Interviewer: The target is a DUF3168 domain-containing protein from Nocardiopsis: MVAWLAERLPEVRVCTKLPAAERLREELPVVRVRRAPGGQSTHAGETTVLFELDALDTDPEVVWATTRAATEELVALSTRFYQNVLVDDVRLHSGPGQATHPDPELYRTFQIVRLASRSDG

The starting minibinder is: SAKEDFIKHILAREKRKLKALFKSPSSKKQRKEAKELMKEYKRIVKSAKKAKSDKERIAVLYSLRDFRNKLRKLRSEVREDNERRRRNQ

A model of the two together, with the target as the first chain:
Amino acid sequence: MVAWLAERLPEVRVCTKLPAAERLREELPVVRVRRAPGGQSTHAGETTVLFELDALDTDPEVVWATTRAATEELVALSTRFYQNVLVDDVRLHSGPGQATHPDPELYRTFQIVRLASRSDG
Amino acid sequence: SAKEDFIKHILAREKRKLKALFKSPSSKKQRKEAKELMKEYKRIVKSAKKAKSDKERIAVLYSLRDFRNKLRKLRSEVREDNERRRRNQ
């Protein structure tokens, strides 16, 4: 997921851990991707995984444009073969919505995306 | 598309930064650099308008990343010079 977003949105810093606070503003806009609990696997080799996405920027219009672009690119993985995996479906599970961040100058959005996939067989 | 919309918002922010740079006191060399960045900005805007495929839009994003790095460096240089001048008053 991180590699796909970084490849498709090179102007966005895509990461699993936020940059240090003193460097964060230099690397905006940022999208942080974290695996969430609640995934499943089946005997047929289908796996469902949930991912939390946070978008951050000082400009509210940019943070929402980043959010929409990230969702669009993840949904575009649906029915594609990526990194030796057939991605069946990517869709929004919840959100996006406004969230808070300790730095009051930063706007944050939060969403959960569901990815269903199978290994090739 | 959302990627096209994202490009538009980033370009608008960079334009504001360029305009602010031209309003700041700067050296003759720094003003020349700012003019070259304005030319580069205009080329990126034209490319964004012509882009029709995802591949073309991704190429625009790579050009925009390179542009933003140069603009950030120049803006930082100008800001540091202005801060030094204020300390010497």

Designer: Every structure and binding outcome here is predicted, not measured.

Interviewer: Binder F6 contacts target E11, V12, P29, A65, T66 and A69, while binder R13 salt-bridges target D57 and touches V62. With F6W/R13L, would predicted binding stay the same?

Designer: No, it falls sharply, and no reliable pose emerges. Tryptophan may be too bulky, and leucine cannot pair with aspartate, but either could be responsible. The starting design remains our reference, the best so far.

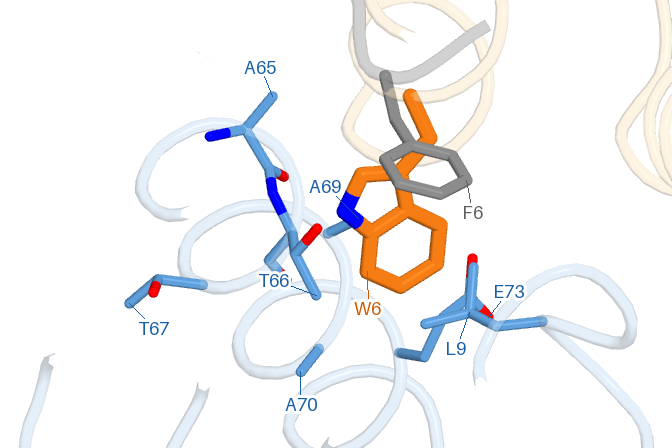
F6W laid onto the earlier pose near target A65, T66 and A69, with the old side chain gray, the new orange and the target blue. Here and below, any dashes link polar atoms that lie close in one sampled model; only those that persist from model to model count as bonds in the text.

Interviewer: Binder D54 salt-bridges target R8 and lies near E73. Does D54W improve predicted binding?

Designer: No, it is far worse, again without a trustworthy pose. Trading a charge partner for a large ring probably costs an anchor.

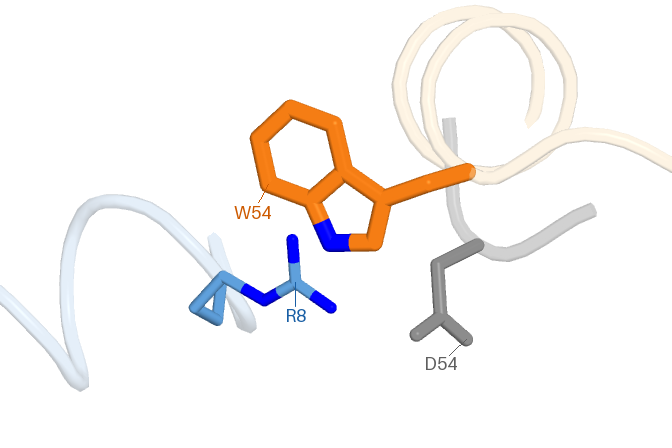
D54W laid onto the earlier pose beside target R8.

Interviewer: Binder R68 salt-bridges target E11 and hydrogen-bonds to the L28 backbone. After R68K, does predicted binding drop?

Designer: No, it rises, and this becomes the reference. Lysine keeps both interactions and adds a hydrogen bond to the E11 backbone, so its compact tip may fit these loops better. Binder I10 and R72 also gain contacts.

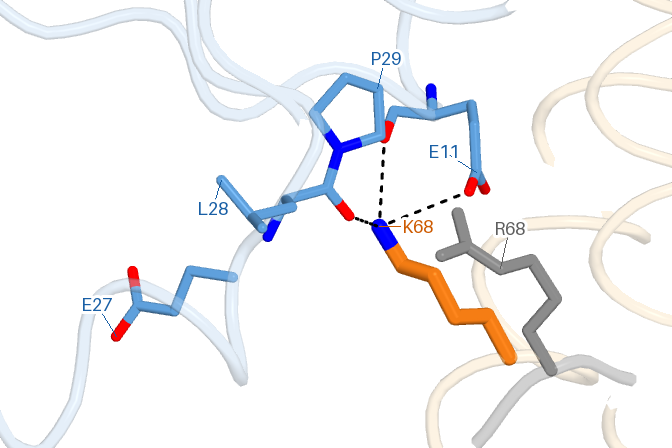
R68K with target E11, E27, L28 and P29.

Interviewer: Binder I58, in the third helix, rests against target R8 and P10. What happens with I58Y?

Designer: Predicted binding gets much weaker. Tyrosine reaches the target's E7 backbone but leaves P10, and several other contacts disappear. The ring probably shifts the helix.

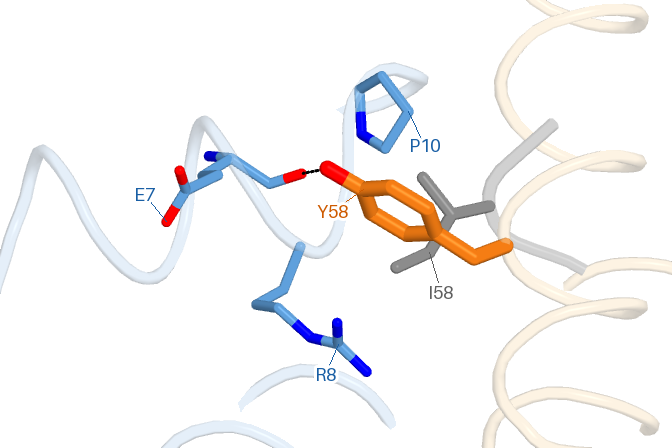
I58Y with target E7, R8 and P10.

Interviewer: Binder R72 touches target E26 and hydrogen-bonds to its backbone. With R72N alone, would predicted binding hold?

Designer: Yes, roughly. Asparagine only grazes E26, suggesting that contact contributes little. The reference stands.

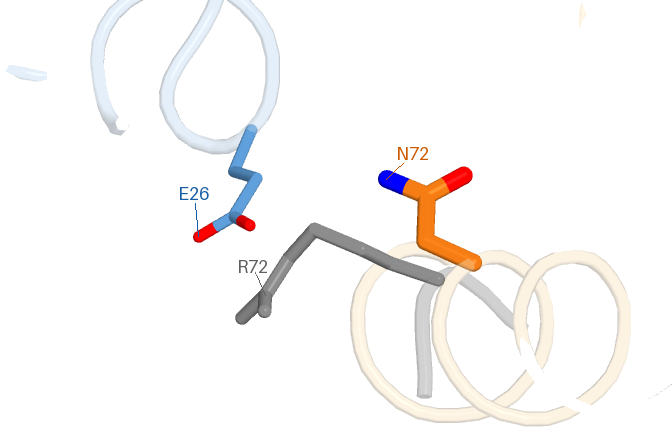
R72N beside target E26.

Interviewer: Binder R13 pairs with target D57, and binder E14 has no lasting contact. Does R13Q/E14R improve predicted binding?

Designer: Yes, and both substitutions enter the reference. Q13 hydrogen-bonds to D57 and still touches target V62, while R14 salt-bridges target E11. Swapping a negative charge for a positive one near that glutamate plausibly helps, though neither change is isolated.

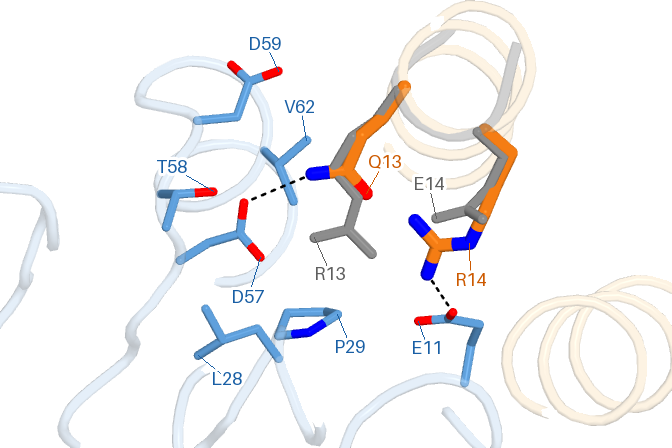
R13Q/E14R with target E11, D57 and V62.

Interviewer: Binder Q13 now holds target D57 and V62, and binder I58 meets target R8 and P10. After Q13L/I58L, does predicted binding drop?

Designer: Yes, steeply. L58 keeps the same partners, but L13 loses both. I suspect position 13, although a change in branching at 58 could also matter.

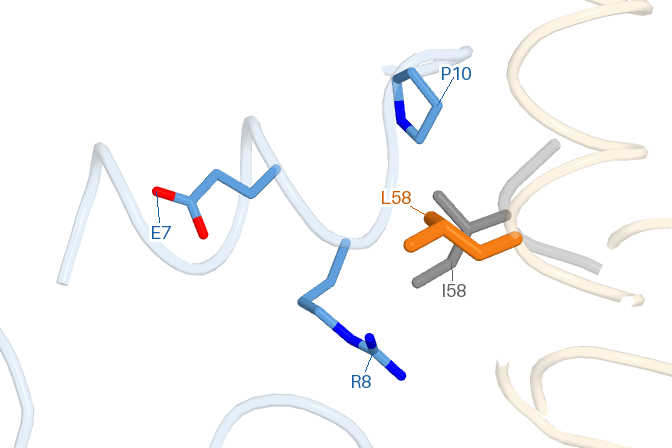
I58L with target E7, R8 and P10.

Interviewer: Binder F6 spans the target's loops and helix, whereas binder K15 makes no stable contact. What happens with F6L/K15L?

Designer: Predicted binding barely moves, so the reference stays. L6 retains target A65, T66 and A69, which may be enough, and L15 stays out of the interface.

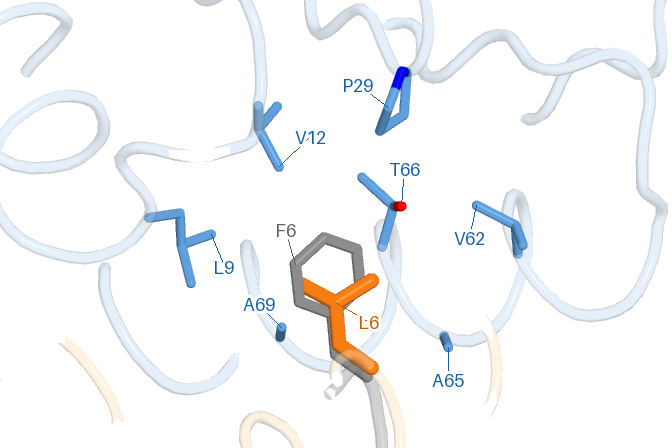
F6L with target V12, P29, A65, T66 and A69.

Interviewer: With F6T alone at that same contact, would predicted binding be unchanged?

Designer: No, it decreases. Threonine hydrogen-bonds to the target's A65 backbone but gives up the packing. It is probably too small and polar for this patch.

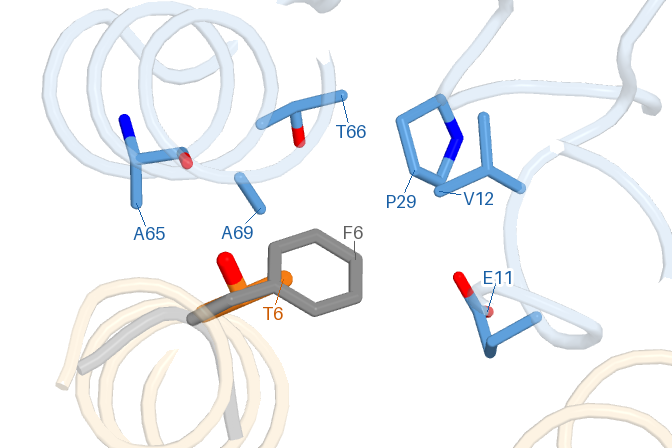
F6T with target V12, P29, A65, T66 and A69.

Interviewer: Binder Q13 hydrogen-bonds to target D57 and lies against V62. Does Q13M improve predicted binding?

Designer: No, it worsens it. Methionine keeps V62 but loses the hydrogen bond. Since the lengths are similar, this points to the polar tip as what matters.

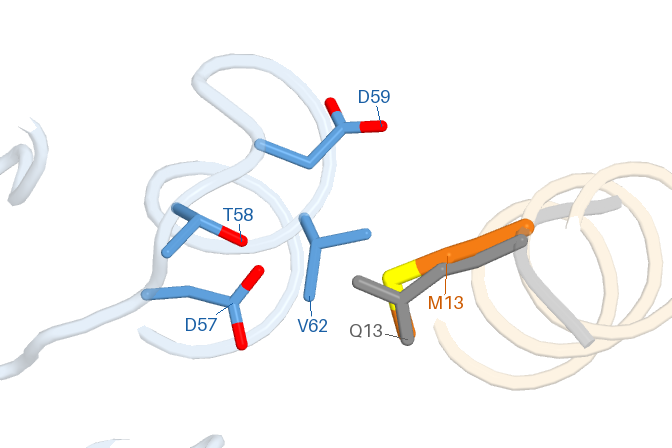
Q13M with target D57, D59 and V62.

Interviewer: Binder Y62 touches target P10, and binder K68 links target E11 and L28. After Y62F/K68Y, does predicted binding drop?

Designer: Yes. F62 still meets P10, but Y68 only brushes its partners. Losing lysine's salt bridge and backbone bonds is the likelier cause.

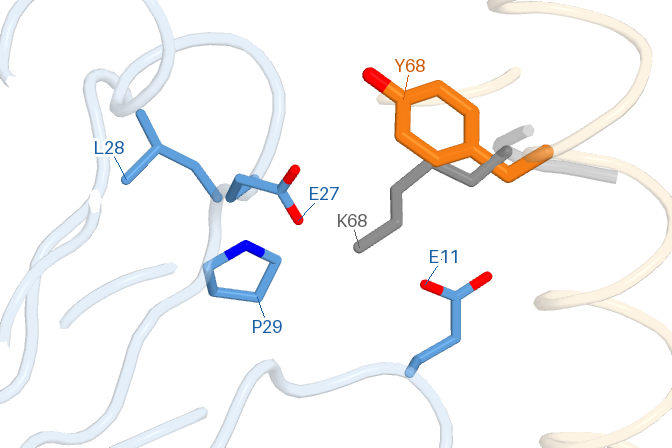
K68Y with target E11, L28 and P29.

Interviewer: Binder L61 lies along target L9, P10 and E11. What happens with L61Y?

Designer: Predicted binding weakens. Tyrosine keeps those partners, but binder I58 loses target R8 and P10. The larger ring may prop its neighbor away.

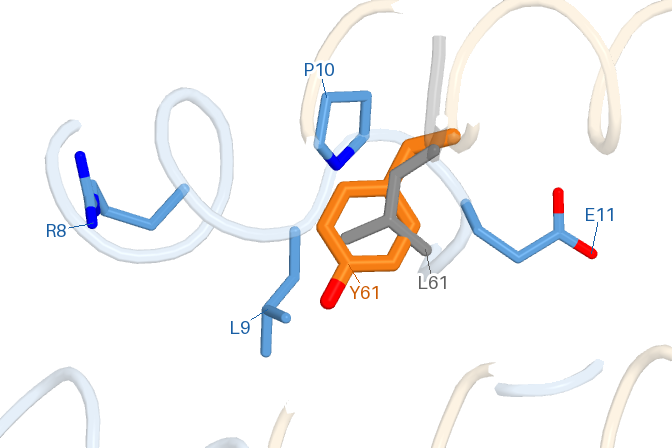
L61Y with target R8, L9, P10 and E11.

Interviewer: Return to binder F6, between the target's loops and helix. With F6L by itself, would predicted binding hold?

Designer: Yes, about level, and the reference keeps F6. Leucine releases target E11, V12 and P29 but covers A65, T66 and A69. An aromatic ring seems optional.

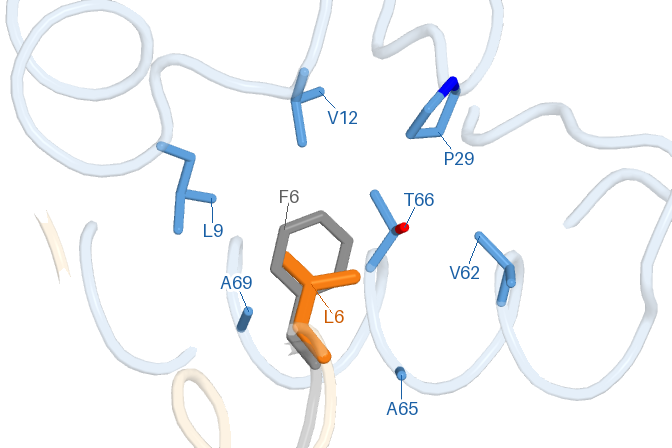
F6L with target V12, P29, A65, T66 and A69.

Interviewer: Binder L61 covers target L9 through E11, and binder R65 touches P10. Does L61V/R65K improve predicted binding?

Designer: No, it is worse. Both keep their partners, and K65 adds a backbone hydrogen bond to target E11. However, binder F6 loses P29 and I58 loses P10, so either substitution may unsettle the surrounding fit.

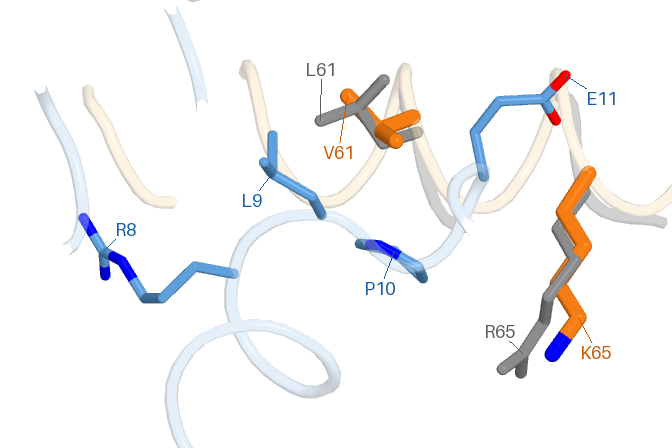
L61V/R65K with target R8, L9, P10 and E11.

Interviewer: Binder S53 sits in a loop without steady target contact. After S53T, does predicted binding drop?

Designer: No, it stays level. Threonine makes no lasting contact either, and the reference is unchanged.

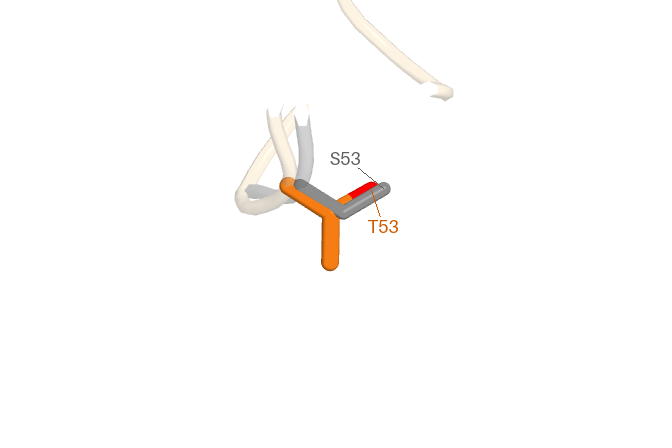
S53T, with no target residue close enough to draw.

Interviewer: Binder S1 grazes target E72, and binder K68 bonds to the target's E11 and L28 backbones. What happens with S1N/K68R?

Designer: Predicted binding weakens. N1 remains marginal, while R68 keeps E11 but misses L28. Together with R68K, this suggests lysine is better at engaging both backbones at once.

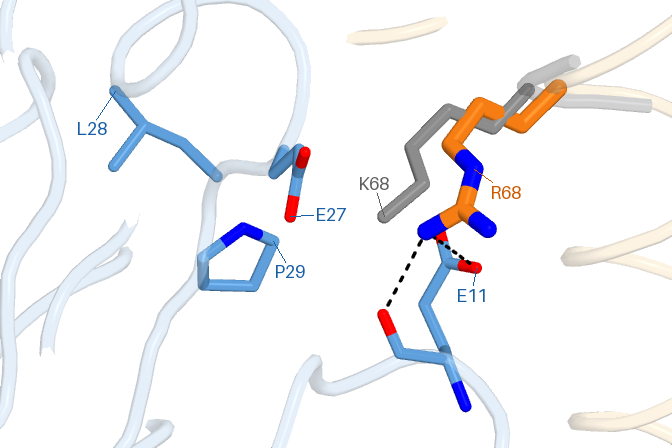
K68R with target E11, L28 and P29.

Interviewer: Binder R14 salt-bridges target E11, and binder L61 touches L9 through E11. With R14L/L61Y, would predicted binding stay the same?

Designer: No, it falls sharply. L14, Y61 and binder I10 all lack contact with E11. The drop exceeds that for L61Y alone, which suggests R14 contributes.

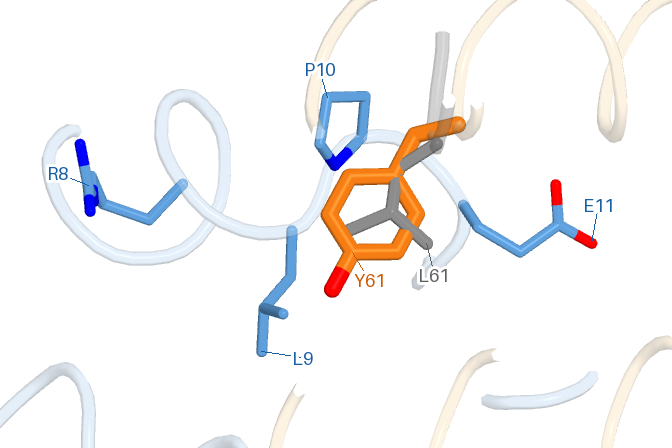
L61Y with target R8, L9, P10 and E11.

Interviewer: Binder K3 salt-bridges target E73 but sits near the positive R8, and binder F6 contacts the loops and helix. Does K3S/F6Y improve predicted binding?

Designer: No, it stays about the same, as does the reference. Serine sheds an attraction and a repulsion, which may cancel. Tyrosine keeps much of the packing and hydrogen-bonds to target E11.

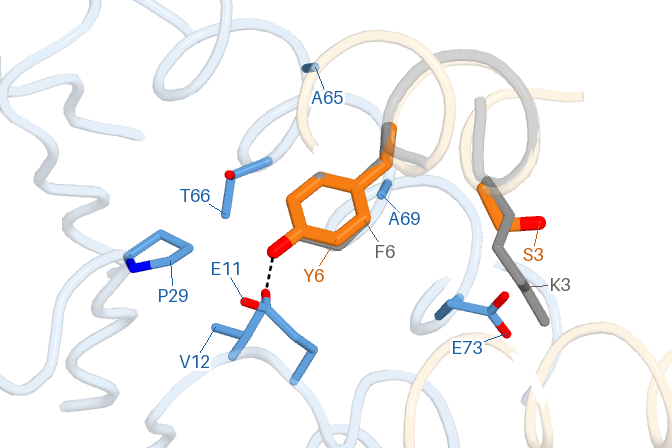
K3S/F6Y with target E11, P29, A65, T66 and E73.

Interviewer: Binder A2 sits against target R68, A69 and E72, and binder L61 against L9 through E11. After A2F/L61K, does predicted binding drop?

Designer: Yes, heavily. F2 loses its contacts, perhaps for lack of room. K61 salt-bridges target E11 and bonds to the R8 backbone, but leaves L9. The new polar bonds don't rescue the pair, and I cannot separate the two effects.

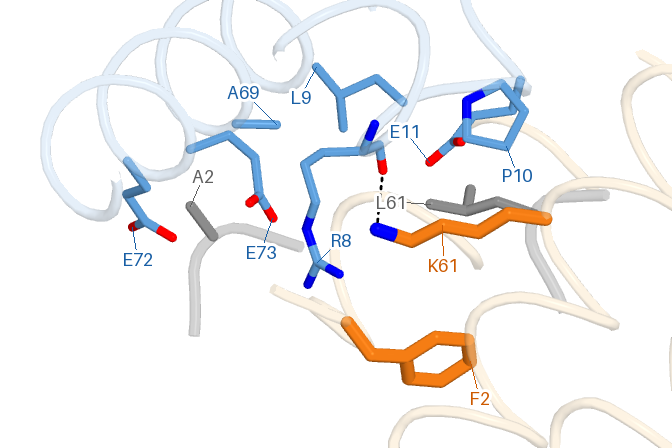
A2F/L61K with target R8, L9, E11, A69 and E72.

Interviewer: Which design is best overall?

Designer: The reference carrying R13Q/E14R/R68K, predicted to bind far better than the start, with a confidently modelled interface: SAKEDFIKHILAQRKRKLKALFKSPSSKKQRKEAKELMKEYKRIVKSAKKAKSDKERIAVLYSLRDFKNKLRKLRSEVREDNERRRRNQ

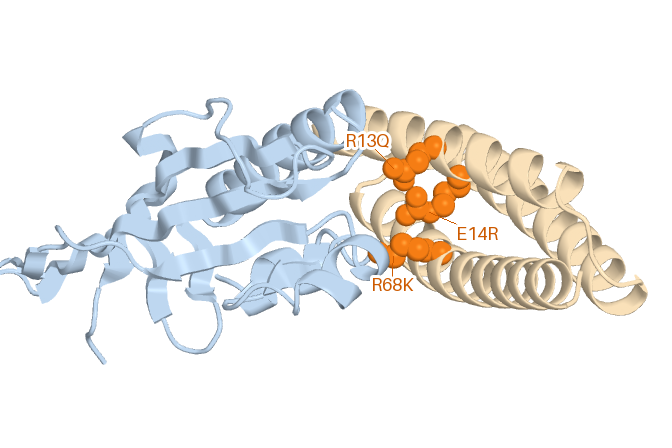
The final complex, with the target pale blue, the binder pale orange and the substituted side chains as orange spheres.

Interviewer: What does this target want from a binder?

Designer: The predictions favor positive charge around target E11: arginine at binder 14 and lysine at 68, which also reaches the L28 backbone. They favor a polar partner for target D57 at binder 13, and keeping binder D54 opposite target R8.

Binder 6 needs a sizeable hydrophobic side chain against target A65, T66 and A69. Phenylalanine, leucine and apparently tyrosine all serve, while threonine falls short. Along the target's R8 to E11 stretch, the predictions prefer binder I58 and L61, and alanine remains the safer choice at binder 2. Binder 53 and 72 tolerate the changes tried.

Avoid tyrosine at 58 or 61, tryptophan at 54, and greasy replacements for the polar contacts at 13, 14 and 68. A new hydrogen bond does not seem to repay lost packing.